The starting design is a 64-residue minibinder that lays its first helix, rich in lysine and arginine, across an acidic face of its target, a DUF7716 domain-containing protein. A loop and the third helix add contacts alongside. All structures here are computed models, and the binding outcomes are predicted from them rather than measured.

The target: MLNKDSKYSLPDIISHMKITDSRNDDFCLYGESDERLNANGDYYIADYPDVDDNDKEIYPEIVRNKKLHYLYSGEQFADVIDSVVEQKPSATLDDFVKALNFYSENDNFLDF

The starting binder: MNLTREEIKRRVAIIVKKIRKAVEEGKEDEPIPFPISKKEIVERYPERIEKYGLPKELLRRLVR

Modelled complex:
């Protein structure tokens, strides 16, 4: 279970999101840097940002306080996970990480 | 205002969440404030929105 305002390892996040019946995609993923997702990295689960009446992005308190970078929406993350599972039921952790980074960089699903 | 690629992606994610919630609640005909210029979405993002798996009805609302 992924709790908001909490930090998890990327493998744990991926494992949770693979379980379609019980997963929650109503979150965004944040990190301490804007670099590519790393199989050994830890990432924060928090609410979606919003935009105020002055066209300013409003981030959750934990994101602002820790100066985190937005990395993924939970819905997009889930879509990538599902794409990988559909194409390659035997996919490894590295396959998922590669697919997540490919989607982030190319706005397109990785084909296996 | 000229939004960066990353700003556009975040705002599209926000809009998609709001639209999906409205559909789930049966409120798909109610107005949804767009936190990004519809022109900018149409010009820079239409294929990427479609590839994110968005229903065509949601894409139509984003183009408007």
């Amino acid at each position: 279970m992924l709790n908001k305002d909490s930090k998890y390892s990327l493998p744990d996040i991926i494992s949770h999101m693979k379980i379609t019946d019980s997963r929650n995609d109503d979150f965004c993923l944040y990190g301490e840097s804007d670099e590519r997702l790393n199989a050994n990295g830890d990432y924060y689960i928090a609410d979606y940002p919003d935009v105020d009446d002055n066209d300013k992005e409003i981030y959750p308190e934990i994101v602002r306080n820790k100066k985190l970078h937005y990395l993924y929406s939970g819905e997009q993350f889930a879509d990538v996970i599902d794409s990988v599972v559909e194409q390659k039921p035997s996919a490894t952790l590295d396959d998922f990480v590669k697919a997540l980074n490919f989607y982030s960089e190319n706005d397109n699903f990785l084909d296996f | 205002m000229n939004l960066t690629r990353e700003e556009i992606k975040r705002r599209v994610a926000i809009i998609v969440k709001k639209i999906r919630k409205a559909v789930e609640e049966g409120k798909e005909d109610e107005p949804i404030p767009f936190p990004i210029s519809k022109k900018e979405i149409v010009e820079r993002y239409p294929e990427r929105i479609e590839k994110y798996g968005l229903p065509k009805e949601l894409l139509r609302r984003l183009v408007r």

What happens with K18L and R48V, given that the binder's Lys18 (first helix) and Arg48 (third helix) form salt bridges with target Asp50 and Asp107, respectively? Predicted binding is essentially unchanged, so the starting design remains the running best, on which each variant is built. Neither new residue keeps a steady contact, suggesting that both bridges are dispensable.

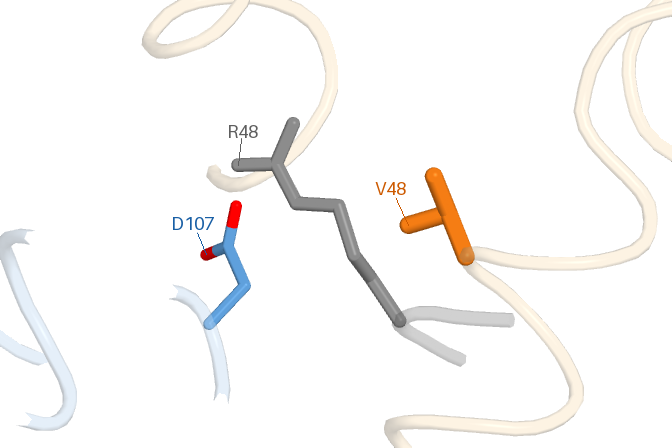
R48V beside target Asp107, with the old side chain gray, the new one orange and target residues blue. Only one of the repeated predictions is pictured each time, with dashes for its possible hydrogen bonds; a bond that most other predictions lack is treated as absent in the text.

How does R5K fare, when Arg5 in the binder's first helix pairs with target Asp107 and hydrogen-bonds to the backbone of Ser104 and Glu105? It ranks about the same and is set aside. Lysine keeps the salt bridge but loses the hydrogen bonds, which apparently add little.

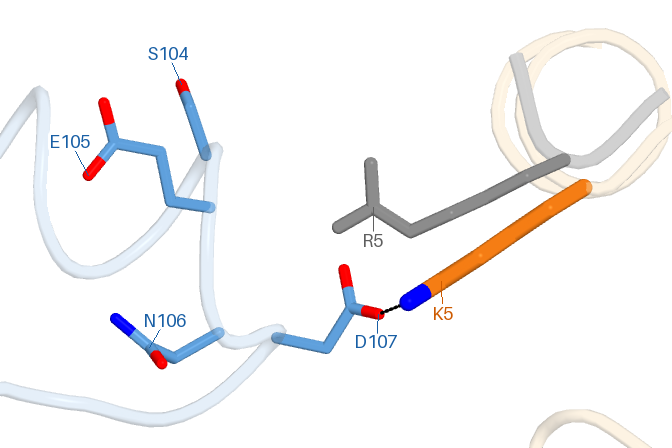
R5K near target Ser104, Glu105 and Asp107.

What about R10E with V16I, both in the first helix? Binder Arg10 pairs with target Glu57, hydrogen-bonds to Tyr59 and rests against Tyr70, while binder Val16 only grazes target Glu75. Predicted binding is reduced, and no reliable pose emerges. Repulsion between the new glutamate and Glu57 is plausible, though neither mutation is isolated.

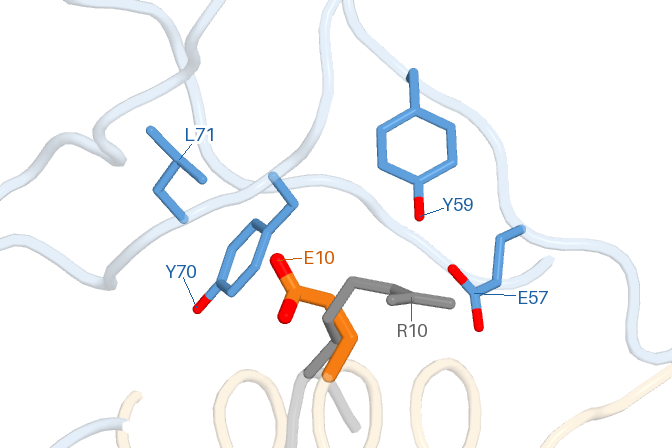
R10E overlaid on the earlier pose, near target Glu57, Tyr59 and Tyr70.

Does Y45I matter, at a binder loop tyrosine with no stable target contact? The ranking holds level. Isoleucine makes no lasting contact either, as expected for a position outside the interface.

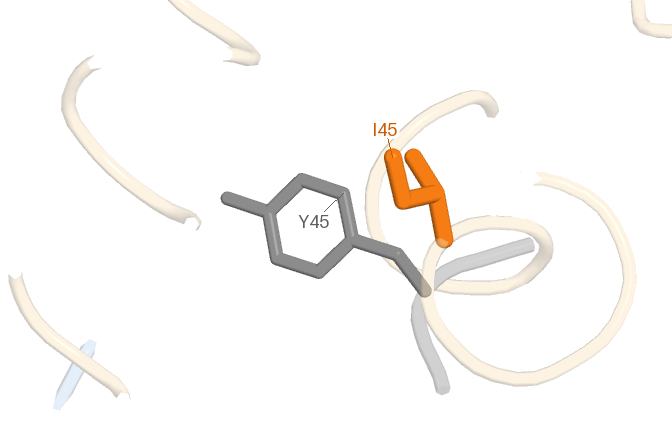
Y45I, with no target residue close enough to draw.

And Y45R, which gives that same position a long, positive side chain? Again there is no predicted gain or loss. Arginine merely brushes target Asp107, probably too lightly to count.

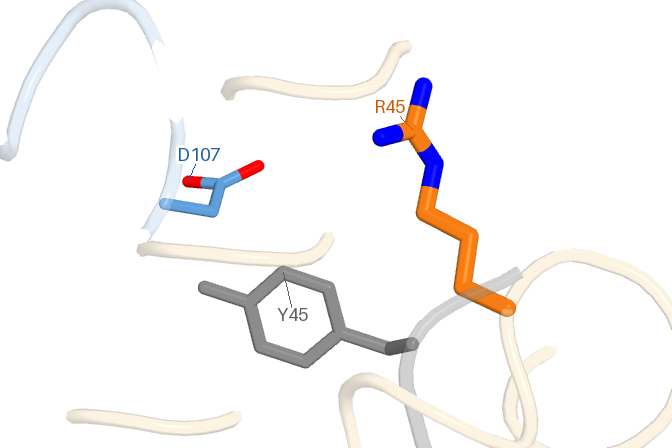
Y45R beside target Asp107.

What does R11V do, when Arg11 in the binder's first helix lies against target Val51, bridges to Asp55 and Glu57, and hydrogen-bonds to the Asp55 backbone? It is predicted to be harmless, but is not kept. Valine loses all these contacts, while binder Ser37 and Lys51 pick up target Asp55 and Asp107, respectively, perhaps compensating.

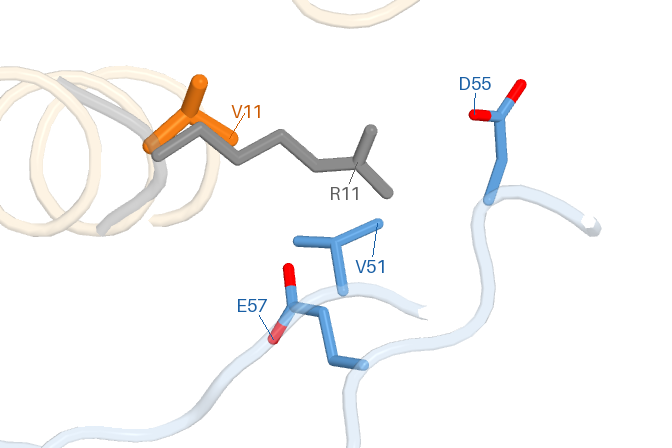
R11V near target Val51, Asp55 and Glu57.

What follows from I14R, where Ile14, midway along the binder's first helix, nestles against target Pro49 and Asp50? The variant ranks worse and cannot be placed with confidence. Despite the acidic neighborhood, this spot probably suits a compact hydrophobic side chain better than a long, charged one.

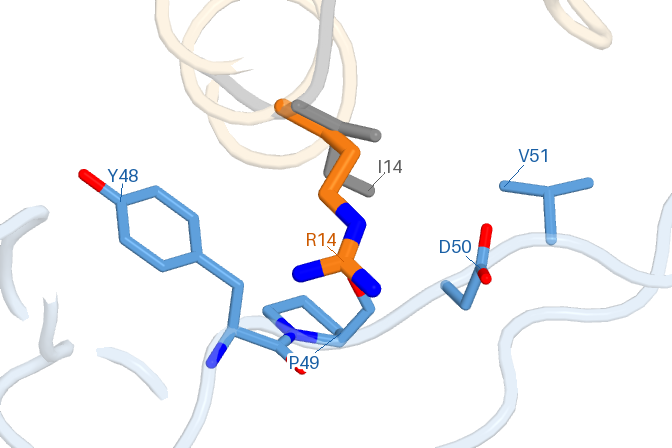
I14R overlaid on the earlier pose, near target Tyr48, Pro49, Asp50 and Val51.

Suppose R10E comes with R20Q? Binder Arg10 engages target Glu57, Tyr59 and Tyr70, and Arg20, farther along the same binder helix, forms a salt bridge with target Glu75. The result is a predicted loss, with no dependable pose. Both variants containing R10E suffer, which points toward charge repulsion, although removing the Glu75 bridge may contribute here.

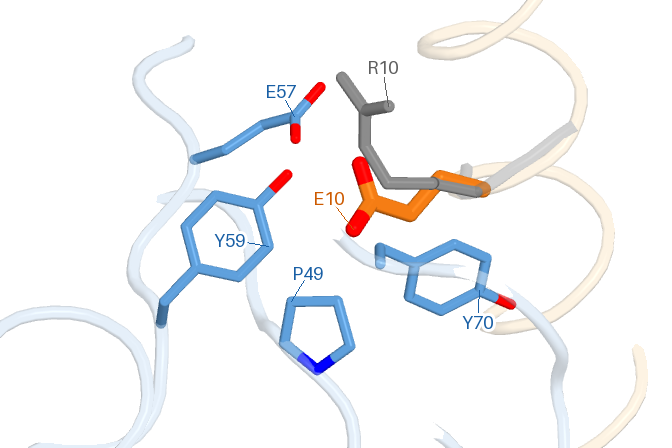
R10E overlaid on the earlier pose, near target Pro49, Glu57, Tyr59 and Tyr70.

How about M1A with R10K? The binder's terminal Met1 leans on target Asp55, and its Arg10 still meets target Glu57, Tyr59 and Tyr70. Predicted binding is improved, making this the running best. Ala1 has no steady contact, while Lys10 keeps all of arginine's partners and adds packing against target Pro49. Lysine may fit more snugly, but the credit cannot be divided between the mutations.

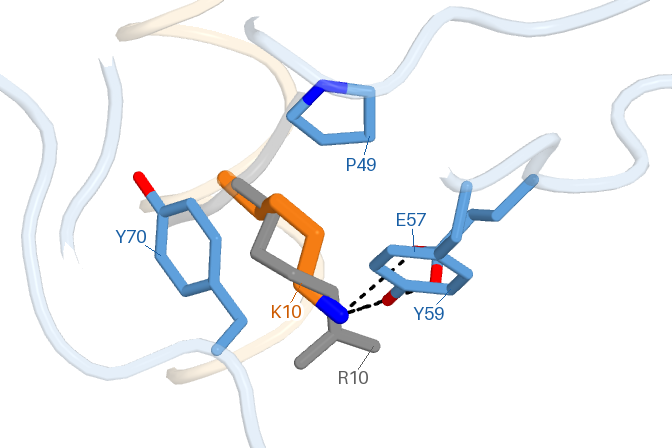
R10K among target Pro49, Glu57, Tyr59 and Tyr70.

On this new background, what comes of R48N, replacing the binder arginine that pairs with target Asp107? Predicted binding is about unchanged, and the running best stands. Asparagine loses the contact, again suggesting an optional bridge, although new bridges from binder Lys17 to target Asp25 and Glu75 could offset it.

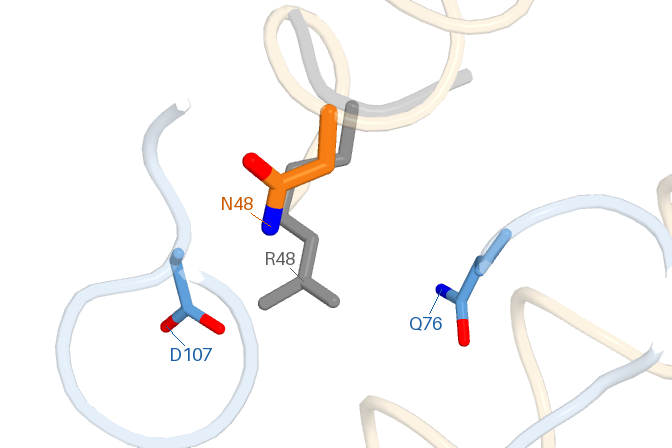
R48N near target Gln76 and Asp107.

What if K17Y and K18R arrive together? Binder Lys17 pairs with target Asp26 and lies against Tyr48, while binder Lys18 pairs with target Asp50. The predicted loss is large, and no convincing pose is found. Since position 18 earlier tolerated leucine and here keeps its charge, the tyrosine at 17 is the likelier cause.

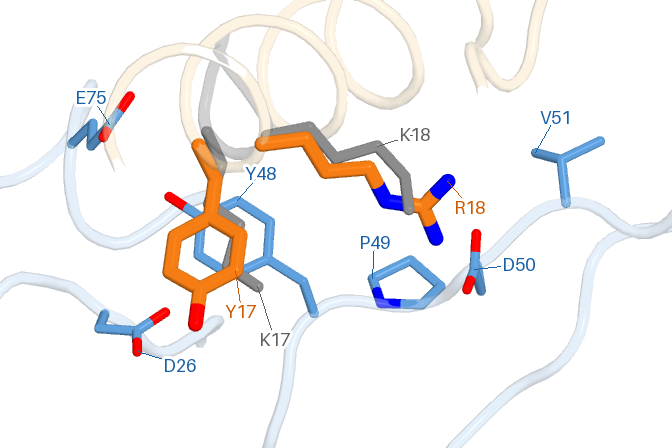
K17Y and K18R overlaid on the earlier pose, near target Asp26, Tyr48, Asp50 and Glu75.

What should we expect from K38Q, when Lys38 in the binder's second helix has no steady target partner? This variant ranks far better and becomes the running best. Glutamine settles against target Val51, and new salt bridges join binder Lys17 to target Asp25 and Glu75, and binder Lys21 to target Asp26. A neutral side chain may sit more comfortably beside the hydrophobic valine, helping the whole binder seat itself.

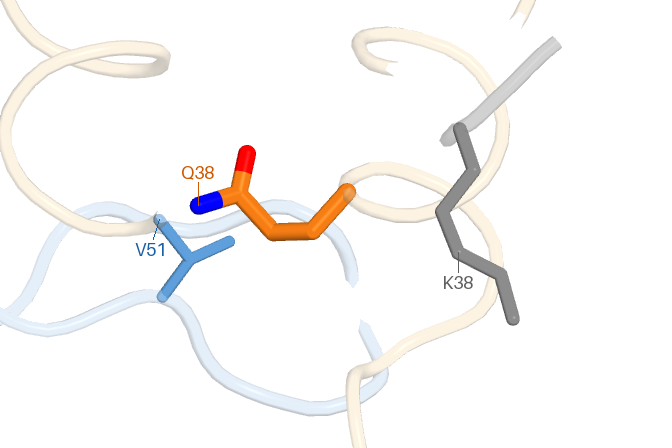
K38Q beside target Val51.

How does P35K play out, with the binder's loop residue Pro35 now resting on target Asp52? It is predicted to be harmful. Lysine touches target Val51, Asp52 and Asp53, forming a salt bridge with the last, but binder Lys18 and Lys21 lose their bridges and Gln38 leaves target Val51. Proline's rigidity may hold the loop in a shape that supports those contacts.

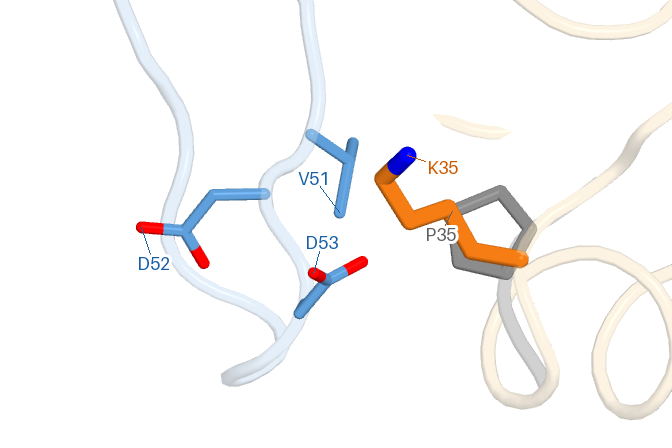
P35K near target Val51, Asp52 and Asp53.

Where does K9L lead, given that Lys9 in the binder's first helix pairs with target Asp107 and hydrogen-bonds to the Ser104 backbone? The ranking hardly moves, and lysine stays. Leucine gives up both polar interactions but still lies against Asp107, so packing may suffice here.

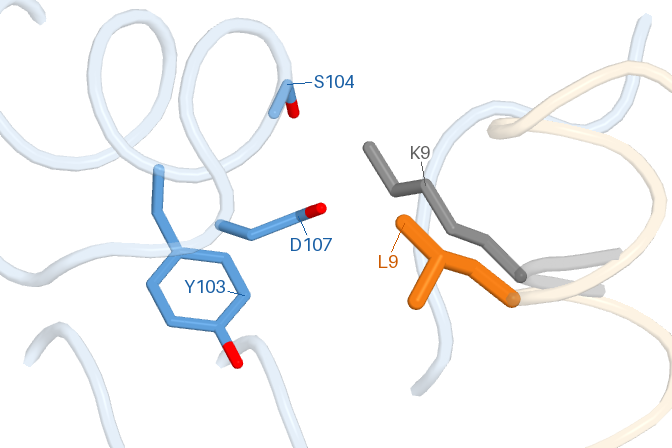
K9L near target Tyr103, Ser104 and Asp107.

What of P35W, putting an aromatic ring where the binder's proline meets target Asp52? Predicted binding is sharply reduced. Tryptophan finds no stable partner, and contacts shift elsewhere: binder Lys10 leaves target Pro49, and binder Gln38 replaces Ser37 in hydrogen-bonding to target Asp55. This too suggests that proline shapes the loop.

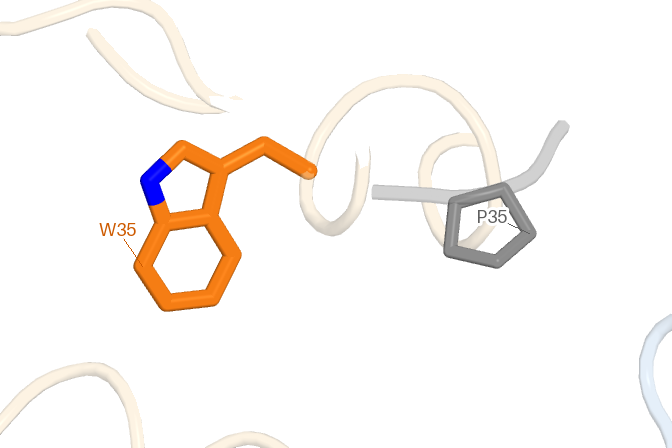
P35W, with no target residue close enough to draw.

What does the charge reversal K51E do, when Lys51 in the binder's third helix hydrogen-bonds to the backbone of target Asp107? It brings a predicted gain and is carried into the running best. Glutamate makes no steady target contact and nothing else changes at the interface, so the contacts do not explain the result.

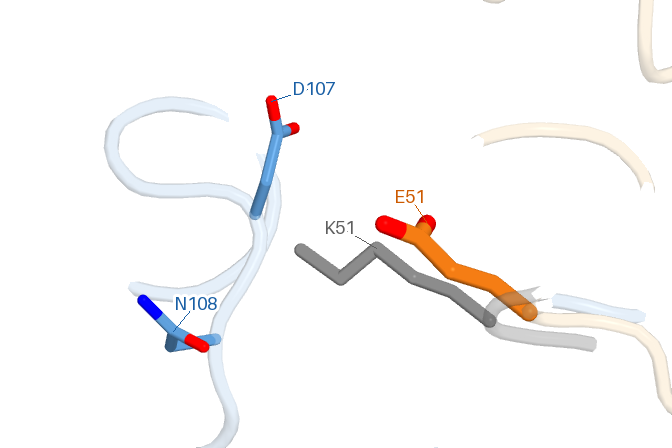
K51E near target Asp107 and Asn108.

How does K10M compare, given that binder Lys10 bridges to target Glu57, hydrogen-bonds to Tyr59 and presses against Pro49 and Tyr70? Predicted binding stays about level, and lysine is retained. Methionine lies against all four residues, suggesting that a flexible, uncharged chain can replace the polar bonds with packing.

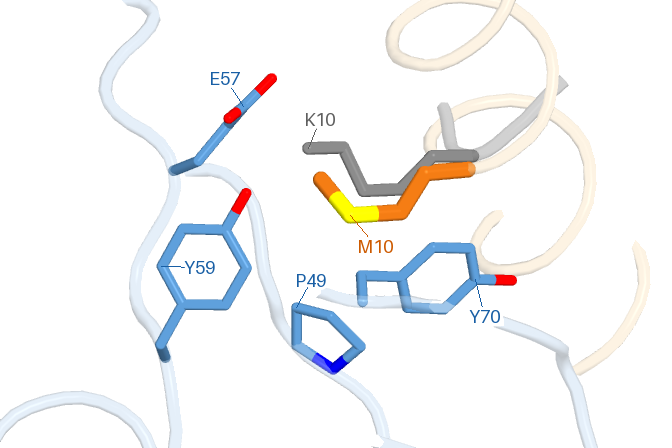
K10M among target Pro49, Glu57, Tyr59 and Tyr70.

What happens when K9R joins K17F? Binder Lys9 engages target Ser104 and Asp107, while binder Lys17 bridges to target Asp25 and Glu75 and rests on Tyr48. The pair ranks worse. Arginine keeps the polar bonds and reaches target Gln76, whereas phenylalanine touches target Asp26 and Tyr48 but forfeits both bridges. The lost charge at 17 is the likelier cause, though it is not tested alone.

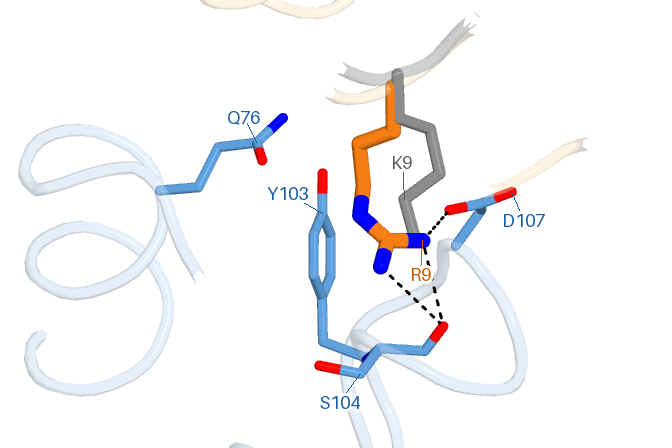
K9R near target Gln76, Tyr103, Ser104 and Asp107.

What is the effect of I14W, enlarging the binder isoleucine that sits on target Pro49? The variant ranks far worse, with no trustworthy pose. Arginine and tryptophan differ chemically but are both larger than isoleucine, so limited room is a reasonable inference.

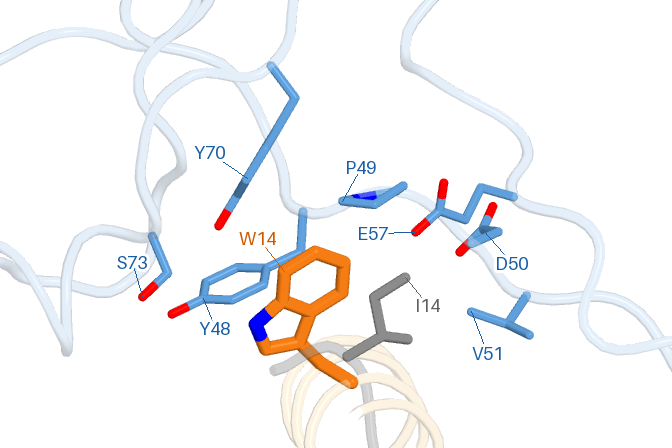
I14W near target Tyr48, Pro49, Val51 and Tyr70.

The overall best design carries M1A, R10K, K38Q and K51E, and its predicted binding is greatly improved over the start, with a confidently modeled interface.

Its sequence: ANLTREEIKKRVAIIVKKIRKAVEEGKEDEPIPFPISQKEIVERYPERIEEYGLPKELLRRLVR

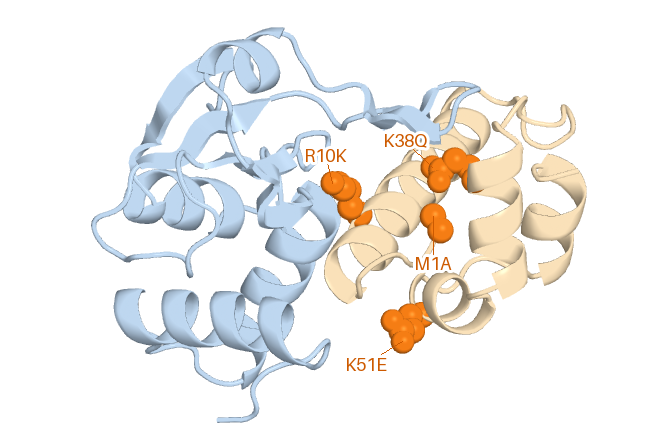
The final complex, with the target pale blue, the binder pale orange and the side chains changed from the start as orange spheres.

So what does this target want from a binder? The predictions favor a positively charged helix along its acidic face, with close packing around target Pro49. Binder position 14 appears to need a compact hydrophobic residue such as isoleucine. Position 10 suits lysine or methionine, lying against target Pro49 and Tyr70. Position 17 seems best as lysine, within reach of target Asp25 and Glu75. Beyond that helix, the models prefer proline at binder position 35, glutamine at 38 against target Val51 and, for unclear reasons, glutamate at 51.

The binder's salt bridges from positions 9, 11, 18 and 48 can be given up with little predicted effect, though their removal all at once is untested. The predictions argue against larger residues at 14 and lysine or tryptophan at 35, and, from paired mutations only, against glutamate at 10 and aromatic rings at 17. Even on this acidic surface, they favor positive charge only where the side chain also fits.